Client: My target is a fungal 4a-hydroxytetrahydrobiopterin dehydratase: MSSEPQFAEGFDPEQLRPQLNGLQDQGWRLDEDKIGIKKTFYFRSYFKAVSFLNVIASQSATKKHHATMTVRIGSVDVHWTTHHPRGLTDKDISMAQFCEQAAELMGAVQEGQGQKCGPAT

My starting antibody Fv is: VH: QVQLQQSGPRLVRPSQTLSLTCAISGDGVSIKDGVQSWIRQSPSRGLEWLGRTFYLSIWRNDYAVSVKSRITVNPDTSRNQFTLQLNSVTPEDTALYYCARLNLFVPILGLAYWGQGTLVTVSS VL: QSALTQPASVSGSPGQSITISCTGTSSIMDSPASVTWYQQHPDKAPKVLLYYNSRRPSGVSSRFSGSKSGNTASLTISGLQAEDQADYHCSSTTDDNEVVFGGGTKLTVL

Modelled complex:
Amino acid sequence: MSSEPQFAEGFDPEQLRPQLNGLQDQGWRLDEDKIGIKKTFYFRSYFKAVSFLNVIASQSATKKHHATMTVRIGSVDVHWTTHHPRGLTDKDISMAQFCEQAAELMGAVQEGQGQKCGPAT
Amino acid sequence: QVQLQQSGPRLVRPSQTLSLTCAISGDGVSIKDGVQSWIRQSPSRGLEWLGRTFYLSIWRNDYAVSVKSRITVNPDTSRNQFTLQLNSVTPEDTALYYCARLNLFVPILGLAYWGQGTLVTVSS
Amino acid sequence: QSALTQPASVSGSPGQSITISCTGTSSIMDSPASVTWYQQHPDKAPKVLLYYNSRRPSGVSSRFSGSKSGNTASLTISGLQAEDQADYHCSSTTDDNEVVFGGGTKLTVL
Repeated sequence: MSSEPQFAEGFDPEQLRPQLNGLQDQGWRLDEDKIGIKKTFYFRSYFKAVSFLNVIASQSATKKHHATMTVRIGSVDVHWTTHHPRGLTDKDISMAQFCEQAAELMGAVQEGQGQKCGPAT
Repeated sequence: QVQLQQSGPRLVRPSQTLSLTCAISGDGVSIKDGVQSWIRQSPSRGLEWLGRTFYLSIWRNDYAVSVKSRITVNPDTSRNQFTLQLNSVTPEDTALYYCARLNLFVPILGLAYWGQGTLVTVSS
Repeated sequence: QSALTQPASVSGSPGQSITISCTGTSSIMDSPASVTWYQQHPDKAPKVLLYYNSRRPSGVSSRFSGSKSGNTASLTISGLQAEDQADYHCSSTTDDNEVVFGGGTKLTVL
């Protein structure tokens, strides 16, 4: 369900919303509380998936802003949100934009083309 | 403002190595925060991507299959430059060579900055 | 033979709309990088018109639009003007991180 995102206190929705709309067009979805954004990236091998996760982790350390990530055999779930102040911030948006560039450069594929091992839960 | 300035020879003999350099300038612009590419253009083949170099945790290279056995693209962070080396050239390597750059950490994914072009002739 | 197929030429009159196609295999068109379009005037380097299939960089006229359906990307130029006469190239990335260009389309404005 797409509804109004909750931007953190002190951040201008008019500046951030167009960028968020672009990310949503790229497949990012609001989380349940509308304070973060989520996307899953797919790869043809586990090694590529882990390599992508490490690229995101390296940039997160540099920018001092970190996602929750889950790596699976052919995919990486990425969730950006800001805890203080609570809500969606420019760092969440810029890191998601970086994820898109990094995924392309690291050889991400579309859903259904990622490596599979068996039924996922 | 990002600018790419190319340099290198315009005439190369067959079997030699073609070497070109691309210098990147601009306030706060580093080779490490972009994707640097070499592209060539000829009437018979149009635009042909040759390869790229970029830094994501480590330096990485991707090369076109057609030249993979002969090409090297090297970054030089201290001079903010990157080079093309294409070994064992033939007359079919005659083309207008461009360097180009995509900035990382911005939403644009296309090659937004291009050098001026260097016409390289491979001939005896 | 390019892995991305474009018509060699298209033409149109001022004020009309034209569309340039770019067709590839599913291995190319399944890339998350999607399609980038470049405009190239004579004796000049290419310039990005559209990226991510349809997004315009700052400074590119809204007369340029793009879409992608299946294995075909399309660049549409509305309100055709004399200065739109140029070569147009599509580009995408294969599963093996190889960047490919289409053969190019020469647009003539009559």

Where do they meet?

Consultant: Mainly along the target helix carrying F98, Q101, L105 and M106, which the heavy chain covers. The light chain reaches the following loop, plus G22, Q26 and R44. All structures and binding changes here are computed, not measured. Numbering is sequential along each chain, and residues not marked heavy or light are the target's.

Client: For tighter binding, is V to D at heavy position 35 with D to E at light position 95 worth synthesizing?

Consultant: No, it is predicted to bind far worse than the start. Heavy V35 originally rests against L105, and light D95 forms a salt bridge with R44. The variant cannot be placed reliably. A charge beside leucine may be costly, but neither swap is isolated.

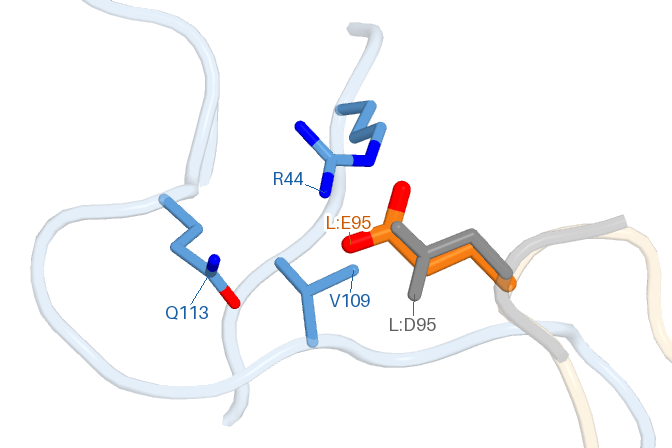
D to E at light position 95, overlaid on the earlier pose near R44, V109 and Q113, with the old side chain gray, the new orange and the target blue. The close-ups each come from a single predicted structure, whose polar contacts are dashed; a bond that most other predictions lack is treated as absent in the text.

Client: After N to D at heavy position 103 and V to S at heavy position 106, does it attach better?

Consultant: No, about as before in the prediction. Both positions keep their hydrogen bonds to Q101 through the backbone, which may explain the tolerance. Packing grows around Q101, F98 and K63, while heavy F105 and light Y52 lose hydrogen bonds.

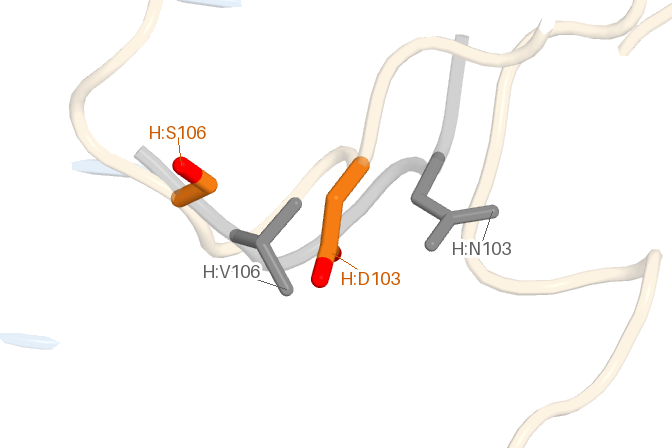
N to D at heavy position 103 and V to S at heavy position 106.

Client: Describe the affinity change from R to Q at light position 55 with D to W at light position 95.

Consultant: Predicted affinity falls. The shorter glutamine gives up arginine's hydrogen bonds to G22 and Q26. Tryptophan lies against R44 but cannot replace the salt bridge. Either loss could matter.

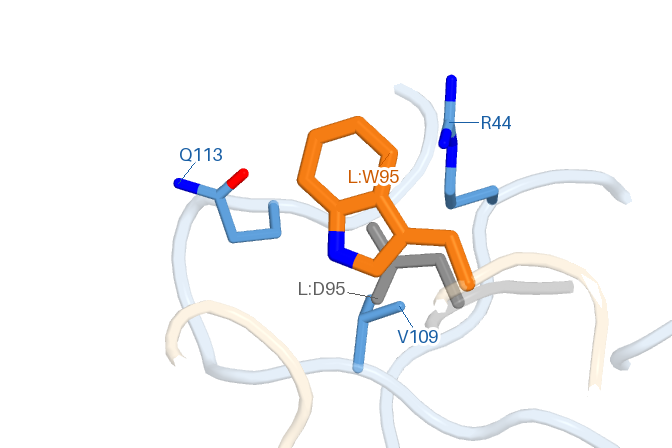
D to W at light position 95, with R44, V109 and Q113.

Client: What would you anticipate from R to Q at heavy position 60 with L to H at heavy position 104?

Consultant: A steep decline in predicted binding. The arginine contacts M106 and the leucine Q101, but their replacements yield no dependable arrangement, so the contacts cannot tell us why.

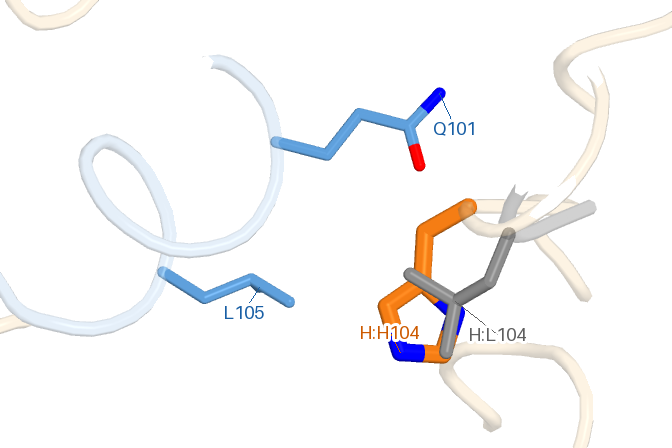
L to H at heavy position 104, with Q101 and L105.

Client: Would skipping L to N at heavy position 56 with S to K at heavy position 57 mean missing a better binder?

Consultant: No, modelled binding drops sharply. Heavy L56 nestles among V55, F98, L105 and M106, while heavy S57 only grazes the target. The variant's placement is uncertain, but polar asparagine plausibly suits that greasy patch poorly.

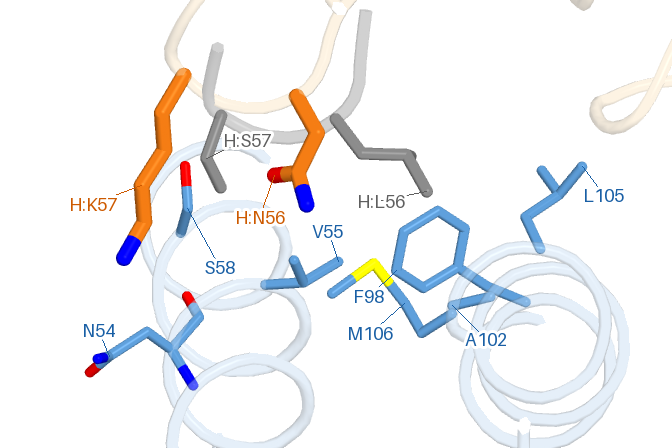
L to N at heavy position 56 and S to K at heavy position 57, overlaid on the earlier pose near V55, F98, L105 and M106.

Client: Is V to F at heavy position 35 with L to T at heavy position 102 worth making?

Consultant: No, expect much weaker binding. Heavy V35 touches L105 and heavy L102 brushes Q101, whereas the variant has no trustworthy fit. Phenylalanine may be too bulky, though threonine could share the blame.

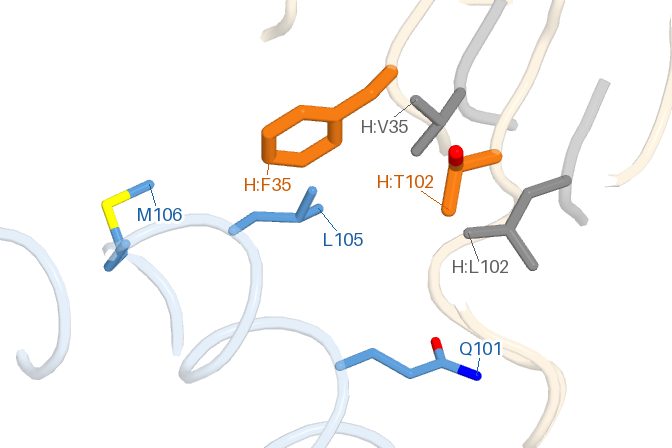
V to F at heavy position 35 and L to T at heavy position 102, with Q101, L105 and M106.

Client: Does V to D at heavy position 35 with S to G at heavy position 57 improve attachment?

Consultant: No, it is predicted to attach far less well, with no settled placement. Both variants that put aspartate at this L105 contact fare badly, which casts suspicion on the charge, although each carries another swap.

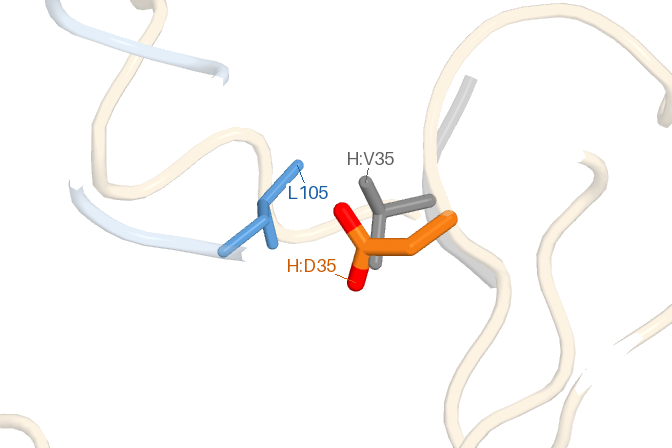
V to D at heavy position 35, overlaid on the earlier pose beside L105.

Client: How does affinity respond to S to M at heavy position 57 with R to Y at light position 55?

Consultant: Predicted affinity holds steady. Methionine settles against N54, V55 and S58, which serine only skims. Tyrosine loses arginine's bonds to G22 and Q26 and just reaches P18 and Q19. Gain and loss may cancel.

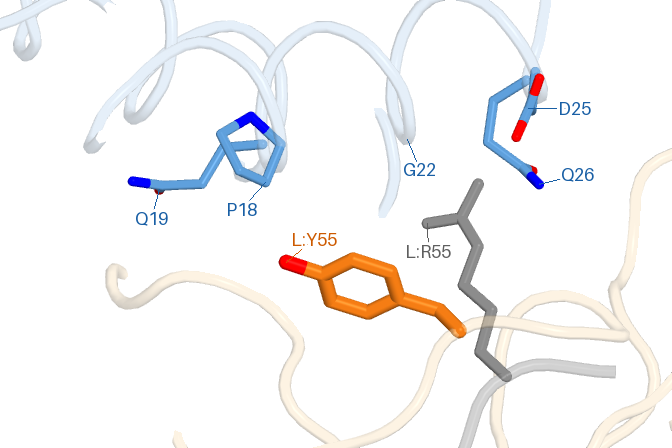
R to Y at light position 55, with P18, Q19, G22 and Q26.

Client: What should I expect from L to F at heavy position 56 with N to Y at light position 97?

Consultant: A large predicted decline. Heavy L56 sits in the hydrophobic patch, and light N97 skirts E104 through G107. The larger rings might crowd these spots, but there is no reliable structure to confirm it.

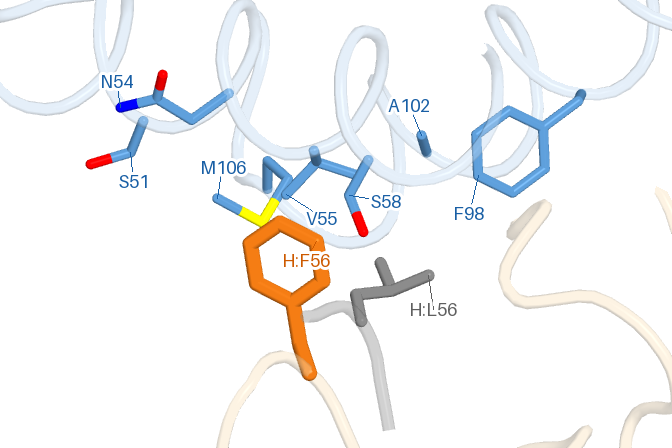
L to F at heavy position 56, overlaid on the earlier pose near V55, F98, A102 and M106.

Client: Should my panel keep or drop R to L at heavy position 60 with A to N at light position 33?

Consultant: Drop it; computed binding is far worse. Leucine retains little of arginine's contact with M106, light position 33 makes no consistent contact either way, and light P32 gains one with Q110. These small changes hardly explain so large a fall.

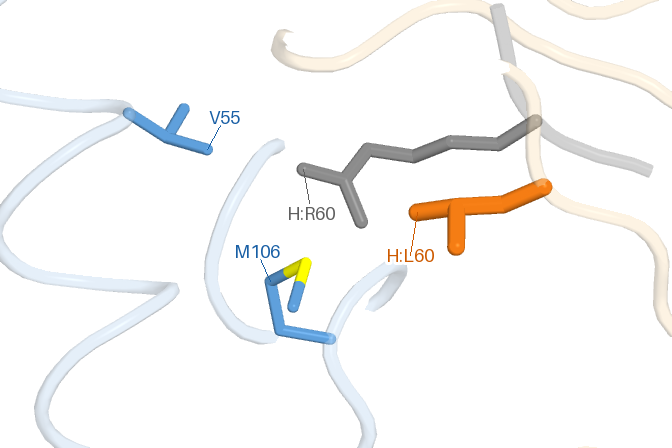
R to L at heavy position 60, with V55 and M106.

Client: Does N to H at heavy position 103 with S to H at light position 31 merit synthesis?

Consultant: Probably not; predicted binding looks unchanged. Heavy H103 preserves the backbone bond to Q101, and light position 31 trades a faint touch on Q110 for one on A108. Heavy P107 picks up Q97, while light Y52 loses its bond to Q26.

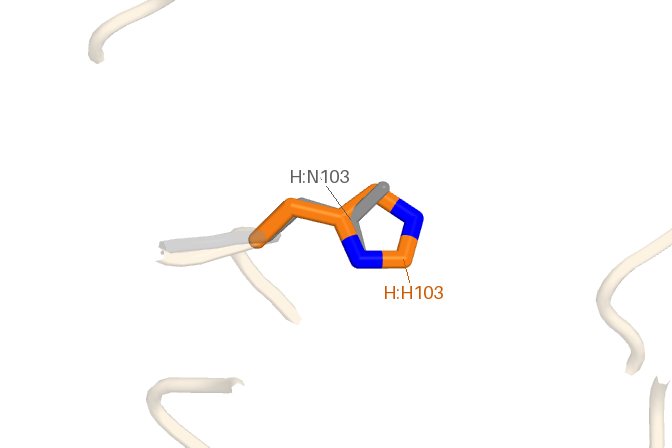
N to H at heavy position 103.

Client: With F to T at heavy position 105 and R to N at light position 55, is attachment tighter?

Consultant: No, it is modelled as far weaker. Heavy F105 leans on Q59 and F98 and bonds to Q101 through its backbone, while light R55 holds G22 and Q26. Neither smaller replacement maintains contact, the antibody shifts, and light Y52 leaves Q26. Either original residue may be an anchor.

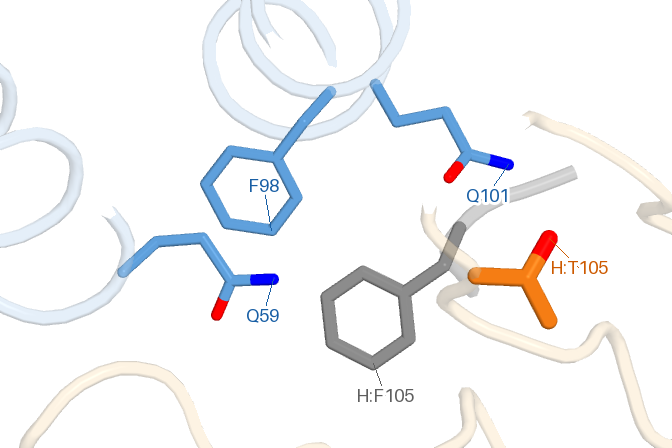
F to T at heavy position 105, with Q59, F98 and Q101.

Client: Describe the effect of S to A at heavy position 57 with S to R at light position 31.

Consultant: Predicted affinity rises, so this replaces the start as the running best. Heavy A57 keeps only a glancing contact with S58. Light R31 brushes E104 and G107 through Q110, where serine reaches only Q110. Heavy P107 gains Q97 and heavy L56 loses M106. A positive charge near E104 may help, but the swaps are not separated.

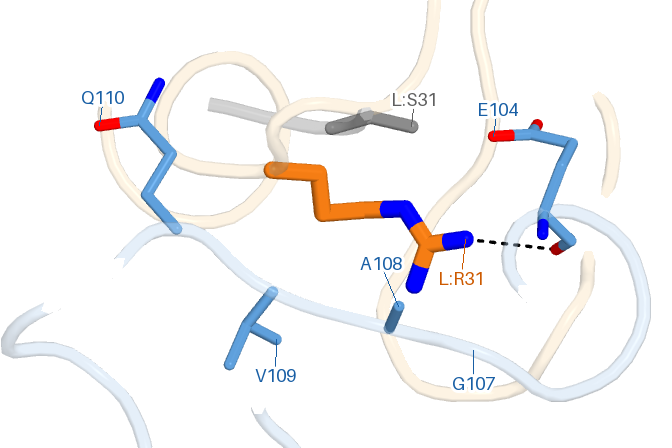
S to R at light position 31, with E104 and G107 through Q110.

Client: On that background, what do you anticipate from N to D at heavy position 103 with V to S at heavy position 106?

Consultant: A predicted improvement, and both swaps carry forward. Their backbone bonds to Q101 persist, while heavy L56 regains M106, heavy L102 meets Q101 and heavy L104 meets F98. Heavy R60 loses M106, and heavy F105 and light R55 each lose a hydrogen bond. This pair is neutral in the starting design, so its value apparently depends on context.

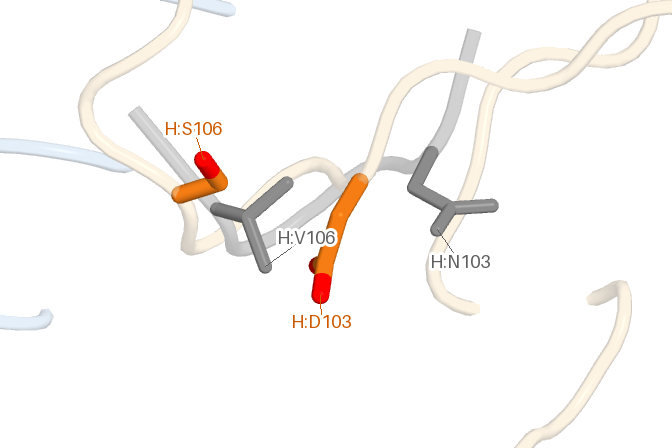
N to D at heavy position 103 and V to S at heavy position 106.

Client: Would I miss a better binder by omitting S to T at heavy position 106 with P to Y at light position 32?

Consultant: No, predicted binding declines from the running best. Threonine keeps the backbone bond to Q101. Where proline touches V109 and Q110, tyrosine bonds to K39 and E100 and packs more widely. However, heavy L102, L104 and F105 lose packing against Q101, F98 and K63 respectively, which may outweigh the gains.

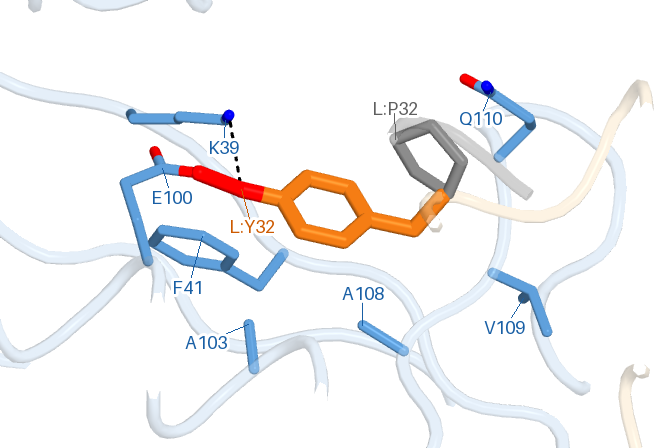
P to Y at light position 32, with K39, F41, E100 and V109.

Client: Is L to Q at heavy position 109 with S to G at light position 34 worth synthesizing?

Consultant: Yes, likely; predicted binding improves, and both swaps stay. Glutamine's amide hydrogen-bonds to Q101, which leucine can only rest against. Light position 34 has no stable contact before or after, but glycine may let its loop adjust, since light P32 gains A108 and light A33 gains E104. Heavy D103 and light R31 each lose a hydrogen bond. Either swap could drive the gain.

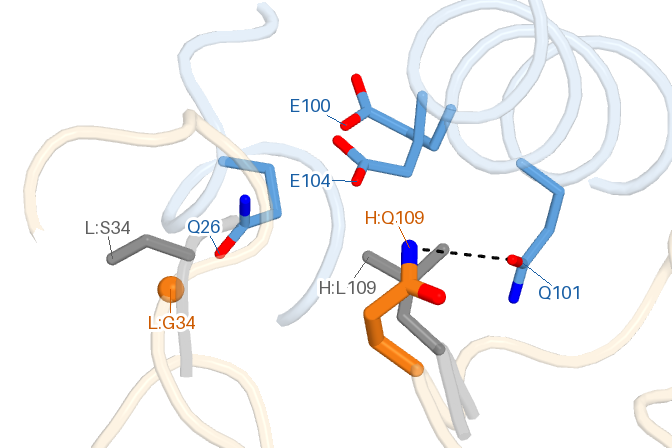
L to Q at heavy position 109 and S to G at light position 34, with Q26, E100, Q101 and E104.

Client: Which variant is best overall?

Consultant: That one, predicted to bind far better than the start. It carries heavy A57, D103, S106 and Q109, with light R31 and G34: VH: QVQLQQSGPRLVRPSQTLSLTCAISGDGVSIKDGVQSWIRQSPSRGLEWLGRTFYLAIWRNDYAVSVKSRITVNPDTSRNQFTLQLNSVTPEDTALYYCARLDLFSPIQGLAYWGQGTLVTVSS VL: QSALTQPASVSGSPGQSITISCTGTSSIMDRPAGVTWYQQHPDKAPKVLLYYNSRRPSGVSSRFSGSKSGNTASLTISGLQAEDQADYHCSSTTDDNEVVFGGGTKLTVL

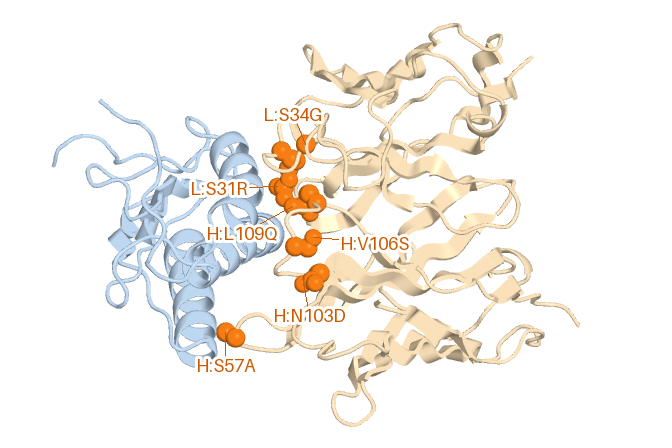
The final complex, with the target pale blue, the binder pale orange and side chains that differ from the start as orange spheres.

Client: What does this target want from a binder?

Consultant: The predictions favor hydrophobic cover for F98, L105 and M106: compact heavy V35, leucines at heavy 56 and 104, and aromatic heavy F54 and F105. They favor hydrogen bonds to Q101, supplied by heavy Q109 and the backbones of heavy S106 and I108. Around that core, long or charged side chains fit: light R31 forms a salt bridge with E104 in the final complex, light R55 bonds to G22 and Q26, and heavy R60 lies against M106.

Because the swaps come in pairs, the warnings are tentative. Avoid charge or bulk at heavy 35, polar or aromatic replacements at heavy 56, shorter side chains at heavy 60 and 105, and extra edge contacts that cost the heavy chain its packing around F98 and Q101.